The target is a bacterial PNPLA domain-containing protein.

Target sequence: MKVLDRAVALWQSRSFWRGRPRPRLALALGGGGVIGGMYEVGALAALEERLNDEGRGFDIYVGCSAGAVVASLLASDIRAGELYRILDEDLTDPLNFQRGAVFSSDSFRRAAGRFGQMVWAFGKNAMTGLRGSVPDMLARAERDLPPGFFSLEALERFMREAFAARGLPNSFRELSRTLLIPAIDLDRAERVVFGQGDLHNVPISQAVAASSAIPGFFEPYTIGGRDYVDGGVGFSGHADLAAEAGAEIVFVVHPLVPSLSDGDGPGIRARGLYTIMEQASRIYGQNLLQLGLAALSIKLPRTTFFLLEPPRTKTPLFGPSMGFEAARAALRFGYTSTKEWLDTKGQPLLRRLLPEQDAVTS

Starting minibinder sequence: SDDERLAEINARALRLQQITSFNIERLIELGDDYADTPESKRDVKTGLSWLLVQASRVASYSDSPAVDRLLRETRAKVAAYARRN

Co-folded model of the target and the binder:
């Protein structure tokens, strides 16, 4: 058989008649606990549905903290629509990250206990009576804390078991997609990237746990004799990882935006302090993100950055919540609000990704 | 214009760098006043490292000498805390 006949068959099997090739597309997912992860799955399910690309998804995945959970699953070719259905229906499925040991009361009590110890360590002279009220503070903090992973061991196990249940390797090397999980090397005070260099040999499940080690809630996570903490320094710098990996388009999803005024709430001192700290952190992180994207747009004029954030609401989507209904509400809001965004502000993204020319010619 | 965008980036970077520097100084003061166990000292150093990465990221987005100067001063303060703790 002639080599030309084989070359023609290969050429014909390509989708040339579907229009120009799609740009290299990256996803950059921020943190936000379980609620932020639910929002992100909802958003990505809406995008997947609109693109109708038979699971092509992204070429590059960047994720930190809860975003690392979602990014790791999607980079392993788990469909966003499938993950959405599992979460929306609260199925008994290894991929359901809103269930199981990550929400156990024991894991929550350890996280709340560490938070109480932190408050005591830094406020003991000003709050002498706080020792007598620590149980009350912990109970109130439990109601006011956003849902999240309260045990890094449970999170690592969840990720490892999720890959095993799908017959997927717990390995950056064996992915067909680029997956990058930023964290902070504590002793060096430097961002490091799991999925690059010497750190692409780390199991993905351990990288996710390291990326989620929030200072104040968790001990640093140790891998290979080095200590790591959460890499979510506003996420403004992590979109650069996607661009450096060769992305022409970076779709950034940032769940932790400041809420509108919500003057009332249960509890007094513990809730008030946590609420003030949470709002300040969200304001700083949003400003850092906006600064980073603006700077990257100038430095990298061939890379286009799209930012998706939940609109600010009077009823905060990411306020304190411990229940399935709040998580499900975030999932559905992510889906619905992203459909609307794609019909309005997201049209420039769709014009870059959809094969407009093929529709005209047929 | 690009010149106007760069000026805005530099102004925002300076404001964020001042906030990060302020937060580092406050955490050092809390550490000096209240962190008297090996565990609490480690917690303070963890927070300082985390904030220093933020200061480095802000500097990477800007070509303002003031932003870079604050980063260098902030690094020196964190190093000094680590040496005495």
């Amino acid at each position: 058989m002639k080599v030309l006949d084989r070359a023609v068959a290969l050429w014909q099997s390509r989708s040339f008649w579907r229009g120009r090739p799609r740009p290299r597309l990256a996803l950059a997912l921020g943190g936000g606990g379980v609620i932020g992860g639910m929002y992100e799955v909802g958003a990505l399910a809406a995008l997947e549905e609109r693109l109708n690309d038979e699971g092509r998804g992204f070429d590059i995945y960047v994720g930190c903290s809860a975003g690392a959970v979602v990014a790791s699953l999607l980079a392993s070719d788990i469909r966003a629509g499938e993950l959405y259905r599992i979460l929306d229906e609260d199925l008994t499925d290894p991929l359901n990250f809103q269930r199981g040991a990550v929400f156990s009361s024991d894991s929550f009590r350890r996280a709340a206990g560490r938070f109480g110890q932190m408050v005591w360590a830094f406020g003991k002279n000003a709050m002498t009576g706080l020792r007598g009220s620590v149980p009350d503070m912990l109970a109130r903090a439990e109601r006011d804390l956003p849902p999240g992973f309260f045990s890094l061991e449970a999170l690592e196990r969840f990720m490892r078991e999720a890959f095993a249940a799908r017959g997927l390797p717990n390995s950056f090397r064996e992915l067909s997609r680029t997956l990058l999980i930023p964290a902070i090397d504590l002793d060096r005070a430097e961002r490091v990237v799991f999925g690059q260099g010497d750190l692409h040999n780390v199991p993905i499940s351990q990288a996710v746990a390291a990326s989620s080690a929030i200072p104040g809630f968790f001990e640093p996570y140790t891998i290979g004799g080095r200590d790591y903490v959460d890499g979510g320094v506003g996420f403004s710098g992590h979109a650069d990882l996607a661009a450096e990996a060769g992305a022409e388009i970076v779709f950034v999803v940032h769940p932790l935006v400041p809420s509108l005024s919500d003057g009332d709430g249960p509890g007094i001192r513990a809730r008030g302090l946590y609420t003030i700290m949470e709002q300040a952190s969200r304001i700083y992180g949003q400003n850092l993100l906006q600064l980073g994207l603006a700077a990257l747009s100038i430095k990298l004029p061939r890379t286009t950055f799209f930012l998706l954030e939940p609109p600010r609401t009077k009823t905060p989507l990411f306020g304190p919540s411990m229940g399935f209904e709040a998580a499900r509400a975030a999932l559905r809001f992510g889906y619905t609000s992203t459909k609307e965004w794609l019909d309005t502000k997201g049209q420039p993204l769709l014009r870059r990704l959809l094969p407009e020319q093929d529709a005209v010619t047929s | 214009s690009d010149d106007e965008r760069l000026a805005e980036i530099n102004a925002r970077a300076l404001r964020l760098q001042q906030i990060t520097s302020f937060n580092i100084e406050r955490l050092i003061e809390l550490g000096d006043d209240y962190a008297d166990t090996p565990e609490s000292k480690r917690d303070v150093k963890t927070g300082l490292s985390w904030l220093l990465v933020q200061a480095s990221r802000v500097a990477s987005y800007s070509d303002s000498p003031a932003v870079d100067r604050l980063l260098r001063e902030t690094r020196a303060k964190v190093a000094a805390y680590a040496r005495r703790n």

All structures and binding effects described here are computed, and none is measured.

What does I9V + R26G do to the starting design?

Result: Predicted affinity decreases sharply, so the starting design remains the reference. Binder Ile9 rests against target Leu291 and Ala294, while binder Arg26 has no lasting partner. The variant cannot be placed reliably on the target. Valine only trims the side chain, whereas glycine may destabilize the binder's first helix, though neither swap is tested alone.

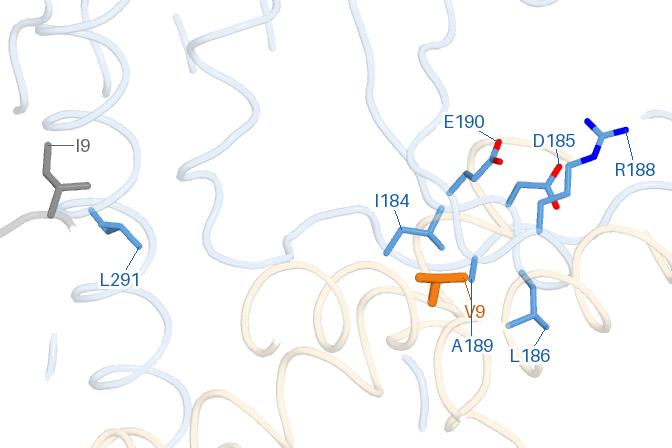
I9V, overlaid on the reference pose, with target residues including Leu186 and Leu291 (old side chain gray, new orange, target blue). Throughout, dashed lines are the polar contacts of just the one model drawn; only those that persist from model to model count as bonds in the text.

How does L16K + L30A + S49R fare?

Result: The calculation strongly disfavors it. In the reference, binder Leu16 sits among target Tyr284, Asn287, Leu288 and Leu291, binder Leu30 touches target Phe122, and binder Ser49 hydrogen-bonds to the backbone of target Leu186. No dependable complex emerges for the variant. Putting lysine's charge into a largely hydrophobic patch is one plausible cause.

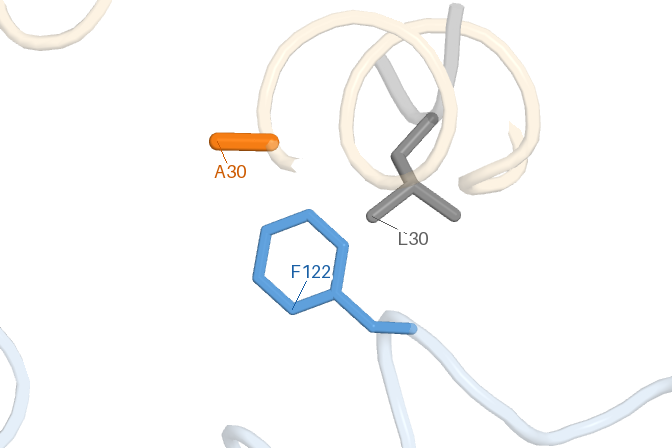
L30A, overlaid on the reference pose, with target Phe122.

What happens with N23K + V58I?

Result: Computed binding goes up greatly, and this variant becomes the reference. Binder Asn23 has no regular partner, but Lys23 lies against target Tyr284, probably using its long hydrocarbon stem. On the second helix, binder Val58 only grazes the target, while the larger Ile58 reaches target Leu288. Binder Gln54 also gains a hydrogen bond to the backbone of target Gly234. Fuller coverage of the target helix may explain the gain, and either swap could contribute.

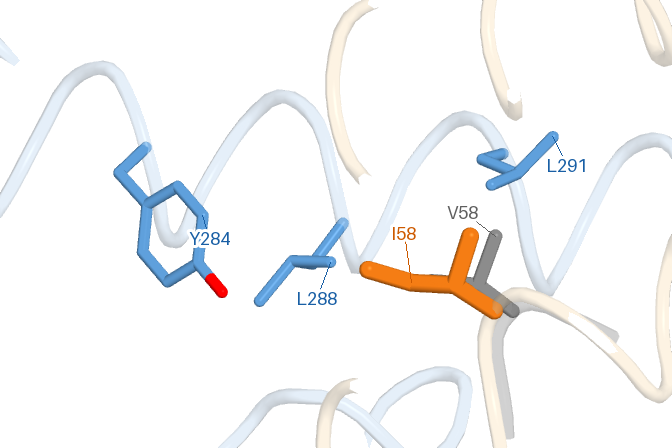
V58I with target Tyr284, Leu288 and Leu291.

How does E39M + D43A + Y61Q compare?

Result: It is a much poorer predicted binder. Binder Glu39 and Asp43 both form salt bridges with target Arg114, and their replacements make no lasting contact. Binder Tyr61 hydrogen-bonds to the backbone of target Ser236 and covers Leu291, Gly292 and Ala295, whereas glutamine touches target Phe235 and Leu296 instead. These losses apparently outweigh any relief of repulsion between binder Glu39 and target Glu219.

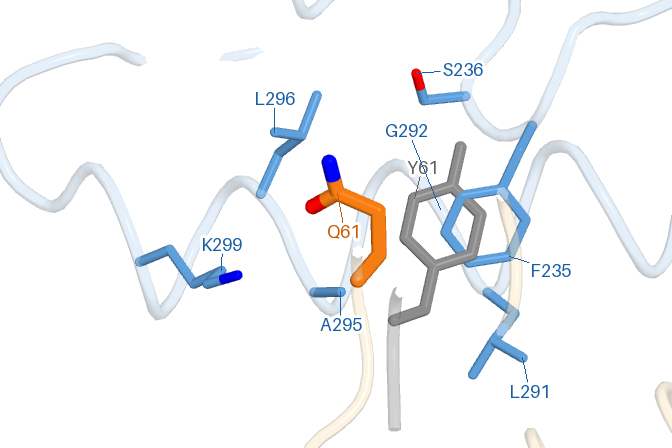
Y61Q with target Phe235, Ser236, Leu291 and Leu296.

What is the effect of L6Q + I9V + R12Q?

Result: Predicted affinity increases, and all three swaps carry into the new reference. Binder position 6 only brushes target Ile298 before and after. Binder Val9 keeps target Leu291, Ala294 and Ala295 but gives up Ile298. Binder Gln12 loses arginine's hydrogen bonds to target Asn287 and Gln290 while staying against Leu291, which binder Ile58 now reaches too. The contacts do not clearly explain the gain, but valine is evidently acceptable, casting more suspicion on R26G in the first variant.

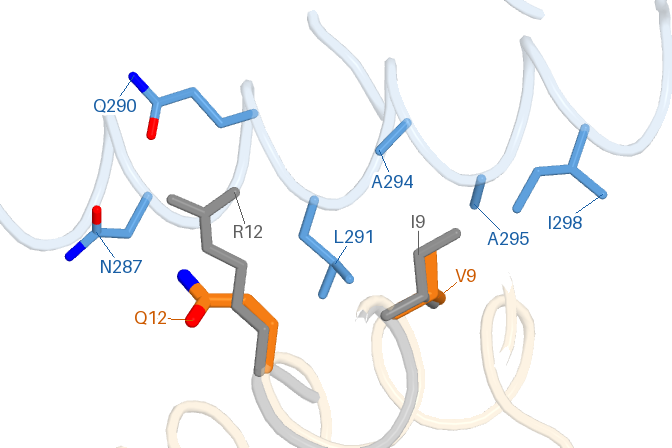
I9V + R12Q with target Asn287, Gln290, Leu291 and Ala294.

What comes of Q12Y + D33S?

Result: Computed binding goes down. Binder Tyr12 keeps target Leu291, adds contact with Gln290 and hydrogen-bonds to Asn287. However, the salt bridge from binder Asp33 to target Lys124 disappears, as do the hydrogen bonds from binder Tyr61 to the target backbone. The new contacts seem not to repay these losses.

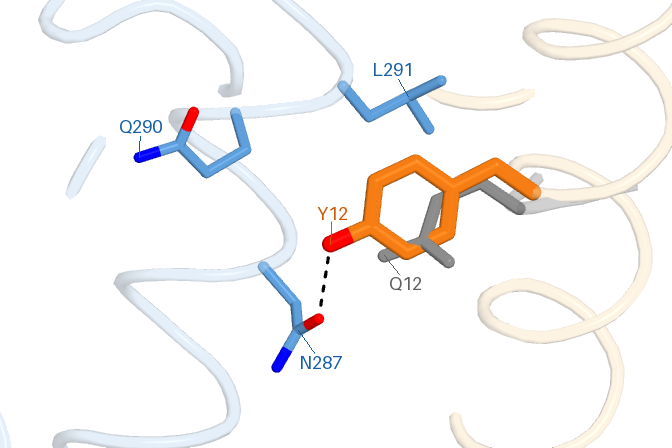
Q12Y with target Asn287, Gln290 and Leu291.

How does the calculation treat V9E + Q54M + R57M?

Result: The combination is computed to be highly unfavorable. Binder Val9 occupies a nonpolar patch, Gln54 touches the target only lightly, and Arg57 lies along target Phe235 while pairing with Asp240. The variant has no trustworthy bound arrangement. Burying glutamate and removing arginine's charge are both likely costs.

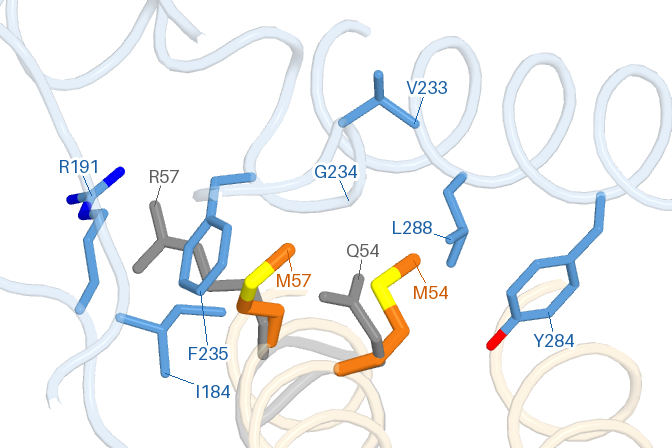
Q54M + R57M, overlaid on the reference pose, with target Arg191, Phe235 and Tyr284.

What about L27F + R57H + Y61R?

Result: Predicted affinity decreases steeply. Binder Leu27 has no consistent partner in the reference, but Arg57 and Tyr61 each combine packing with polar bonds. The variant's placement is uncertain. Histidine, shorter and mostly neutral, probably cannot keep the salt bridge to target Asp240, and arginine may suit the surface around target Leu291 less well than an aromatic ring does.

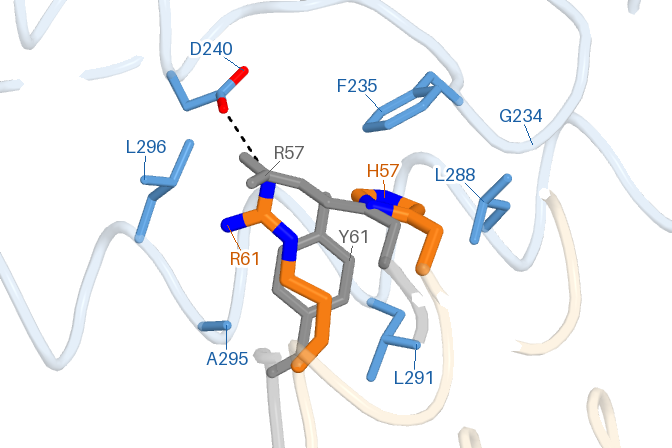
R57H + Y61R with target Phe235, Asp240 and Leu291.

Where does I19L + L27P lead?

Result: Computed binding goes down a long way. Binder Ile19 leans on target Tyr284 in the reference, and the variant finds no convincing fit. Leucine is a conservative replacement, so proline is the likelier culprit: it breaks helical hydrogen bonding even where the side chain has no target partner.

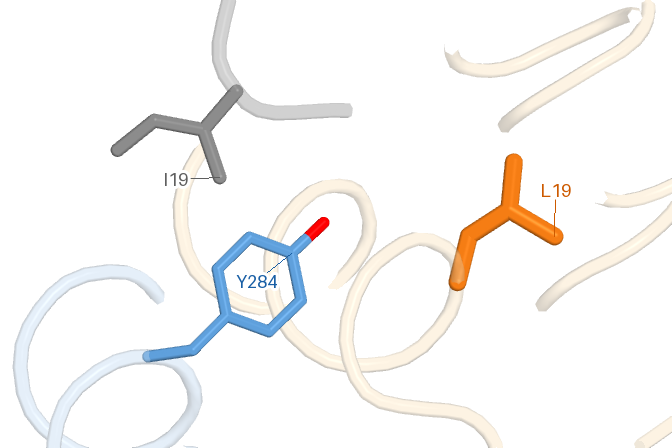
I19L, overlaid on the reference pose, with target Tyr284.

What does A13G + S49V do?

Result: Predicted affinity is essentially unchanged, and the reference stays. Binder Gly13 loses most of alanine's contact with target Leu291. Binder Val49 trades serine's hydrogen bond to the target backbone for nonpolar contact with target Leu186 and Ala189. The swaps may each be mild, or they may cancel.

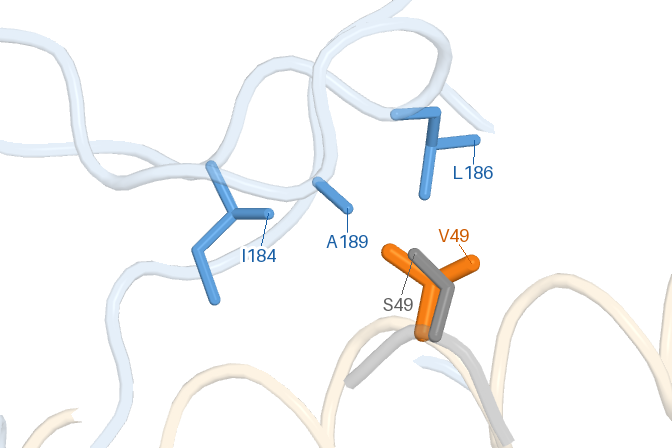
S49V with target Ile184, Leu186 and Ala189.

How does L27M + W50Y + V53L turn out?

Result: It is disfavored by the calculation. Binder position 27 still has no partner. Binder Trp50 rests on target Pro215 and hydrogen-bonds to the backbone of Asp230; tyrosine touches more residues but lacks that bond. Binder Leu53 adds target Gly234 to valine's neighbors. The binder shifts, separating its Lys23 from target Tyr284, which suggests that the new side chains fit at the expense of contacts elsewhere.

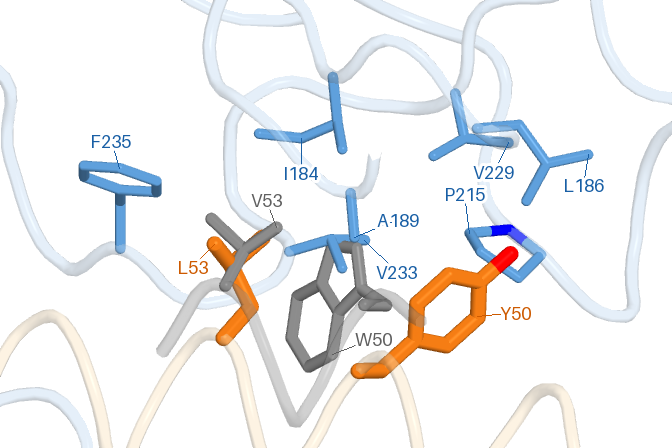
W50Y + V53L with target Ile184, Pro215, Val229 and Phe235.

And R26L + W50M?

Result: This variant is a poorer predicted binder. Binder Arg26 only skims target Asn125, so leucine forfeits little direct contact. Binder Met50 keeps target Pro215 and adds Val229, but its side chain cannot donate a hydrogen bond to Asp230. Both tryptophan replacements lose that bond, suggesting that it matters, although neither is tested alone.

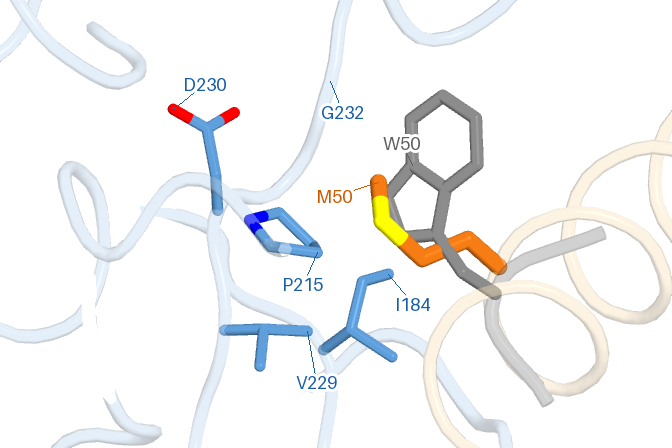
W50M with target Pro215, Val229 and Asp230.

What follows from L16A + R26F + V53E?

Result: There is a large decrease in predicted affinity. With no reliable complex to inspect, the clues come from the reference. Alanine would leave much of binder Leu16's space against the target helix empty. Glutamate would bring charge to where binder Val53 meets the hydrophobic target residues Ile184, Ala189 and Phe235. Either seems costlier than changing the peripheral binder Arg26.

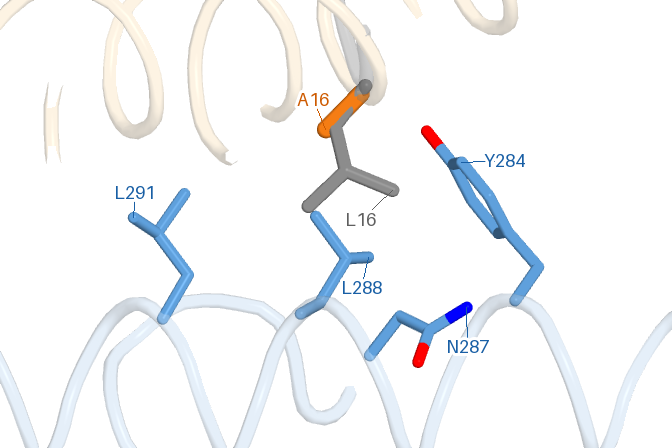
L16A, overlaid on the reference pose, with target Tyr284, Asn287, Leu288 and Leu291.

How does R26K + Y61W perform?

Result: The pair is computed to be unfavorable. Binder Lys26 retains the charge and loses only a glancing contact. Binder Trp61 covers more of the target, adding Phe235 and Leu288, but lacks tyrosine's hydrogen bonds to the backbone of target Gly234 and Ser236. Binder Ala13 and Ile58 also lose target Leu291. A larger ring appears not to make up for tyrosine's hydroxyl and fit.

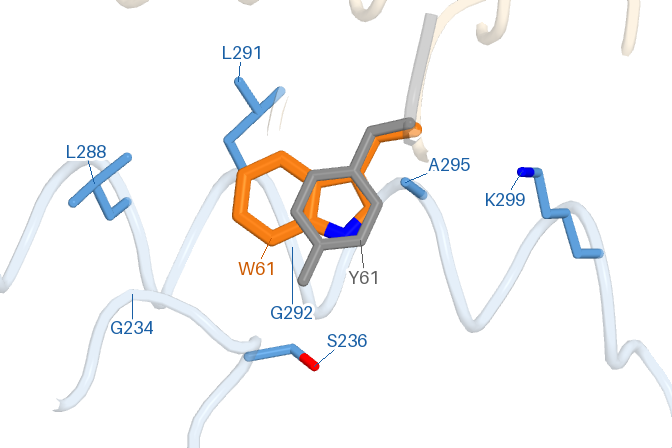
Y61W with target Gly234, Ser236, Leu288 and Leu291.

What does R42Y + R57N + I58M bring?

Result: Computed binding goes down markedly. The salt bridges from binder Arg42 to target Glu219 and from binder Arg57 to target Asp240 both vanish. Binder Tyr42 instead touches target Leu186 and Pro220, while binder Asn57 keeps only target Phe235. Binder Met58 holds target Leu288 but not Leu291, and the whole binder moves. The lost charge pairs are a plausible cause.

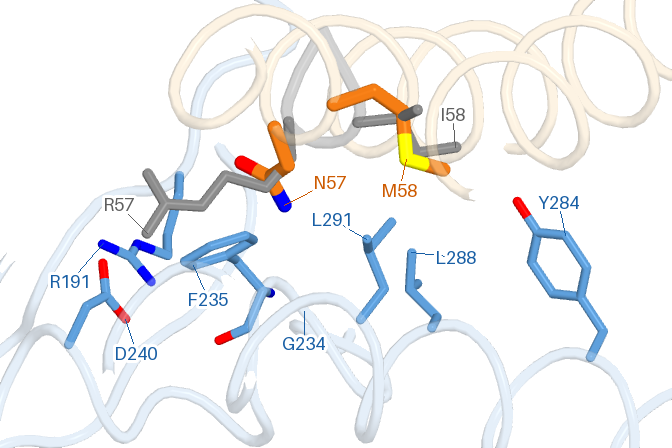
R57N + I58M with target Phe235, Asp240, Leu288 and Leu291.

Which design comes out best overall?

The design carrying L6Q + I9V + R12Q + N23K + V58I leads, and is a far better predicted binder than the start.

Final sequence: SDDERQAEVNAQALRLQQITSFKIERLIELGDDYADTPESKRDVKTGLSWLLVQASRIASYSDSPAVDRLLRETRAKVAAYARRN

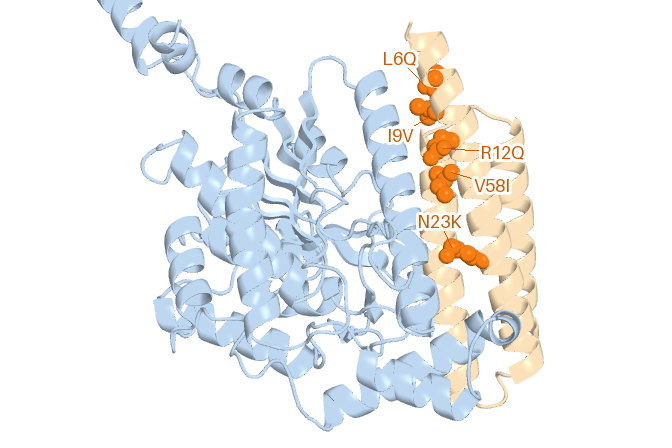
The final complex, with the target pale blue, the binder pale orange and side chains that differ from the start as orange spheres.

What does this target want from a binder?

The predictions favor nonpolar coverage of the target helix from Tyr284 to Ala295, supplied by binder Val9, Leu16, Ile19, Ile58 and probably the stem of Lys23. They also favor a compact hydrophobic residue at binder position 53, against target Ile184, Ala189 and Phe235.

At the target's loops, the preferred aromatic residues both pack and hydrogen-bond to the backbone: binder Trp50 with target Asp230, and binder Tyr61 with target Gly234 and Ser236. The favored design also pairs binder Arg57, Arg42 and Asp33 with target Asp240, Glu219 and Lys124, respectively. Binder positions 6, 12, 13 and 49 appear to allow some variation.

The calculations argue against charges at binder positions 9, 16 and 53, glycine at 26, proline at 27, and trading polar anchors for broader contact. Because every variant combines swaps, these preferences for individual positions remain inferences.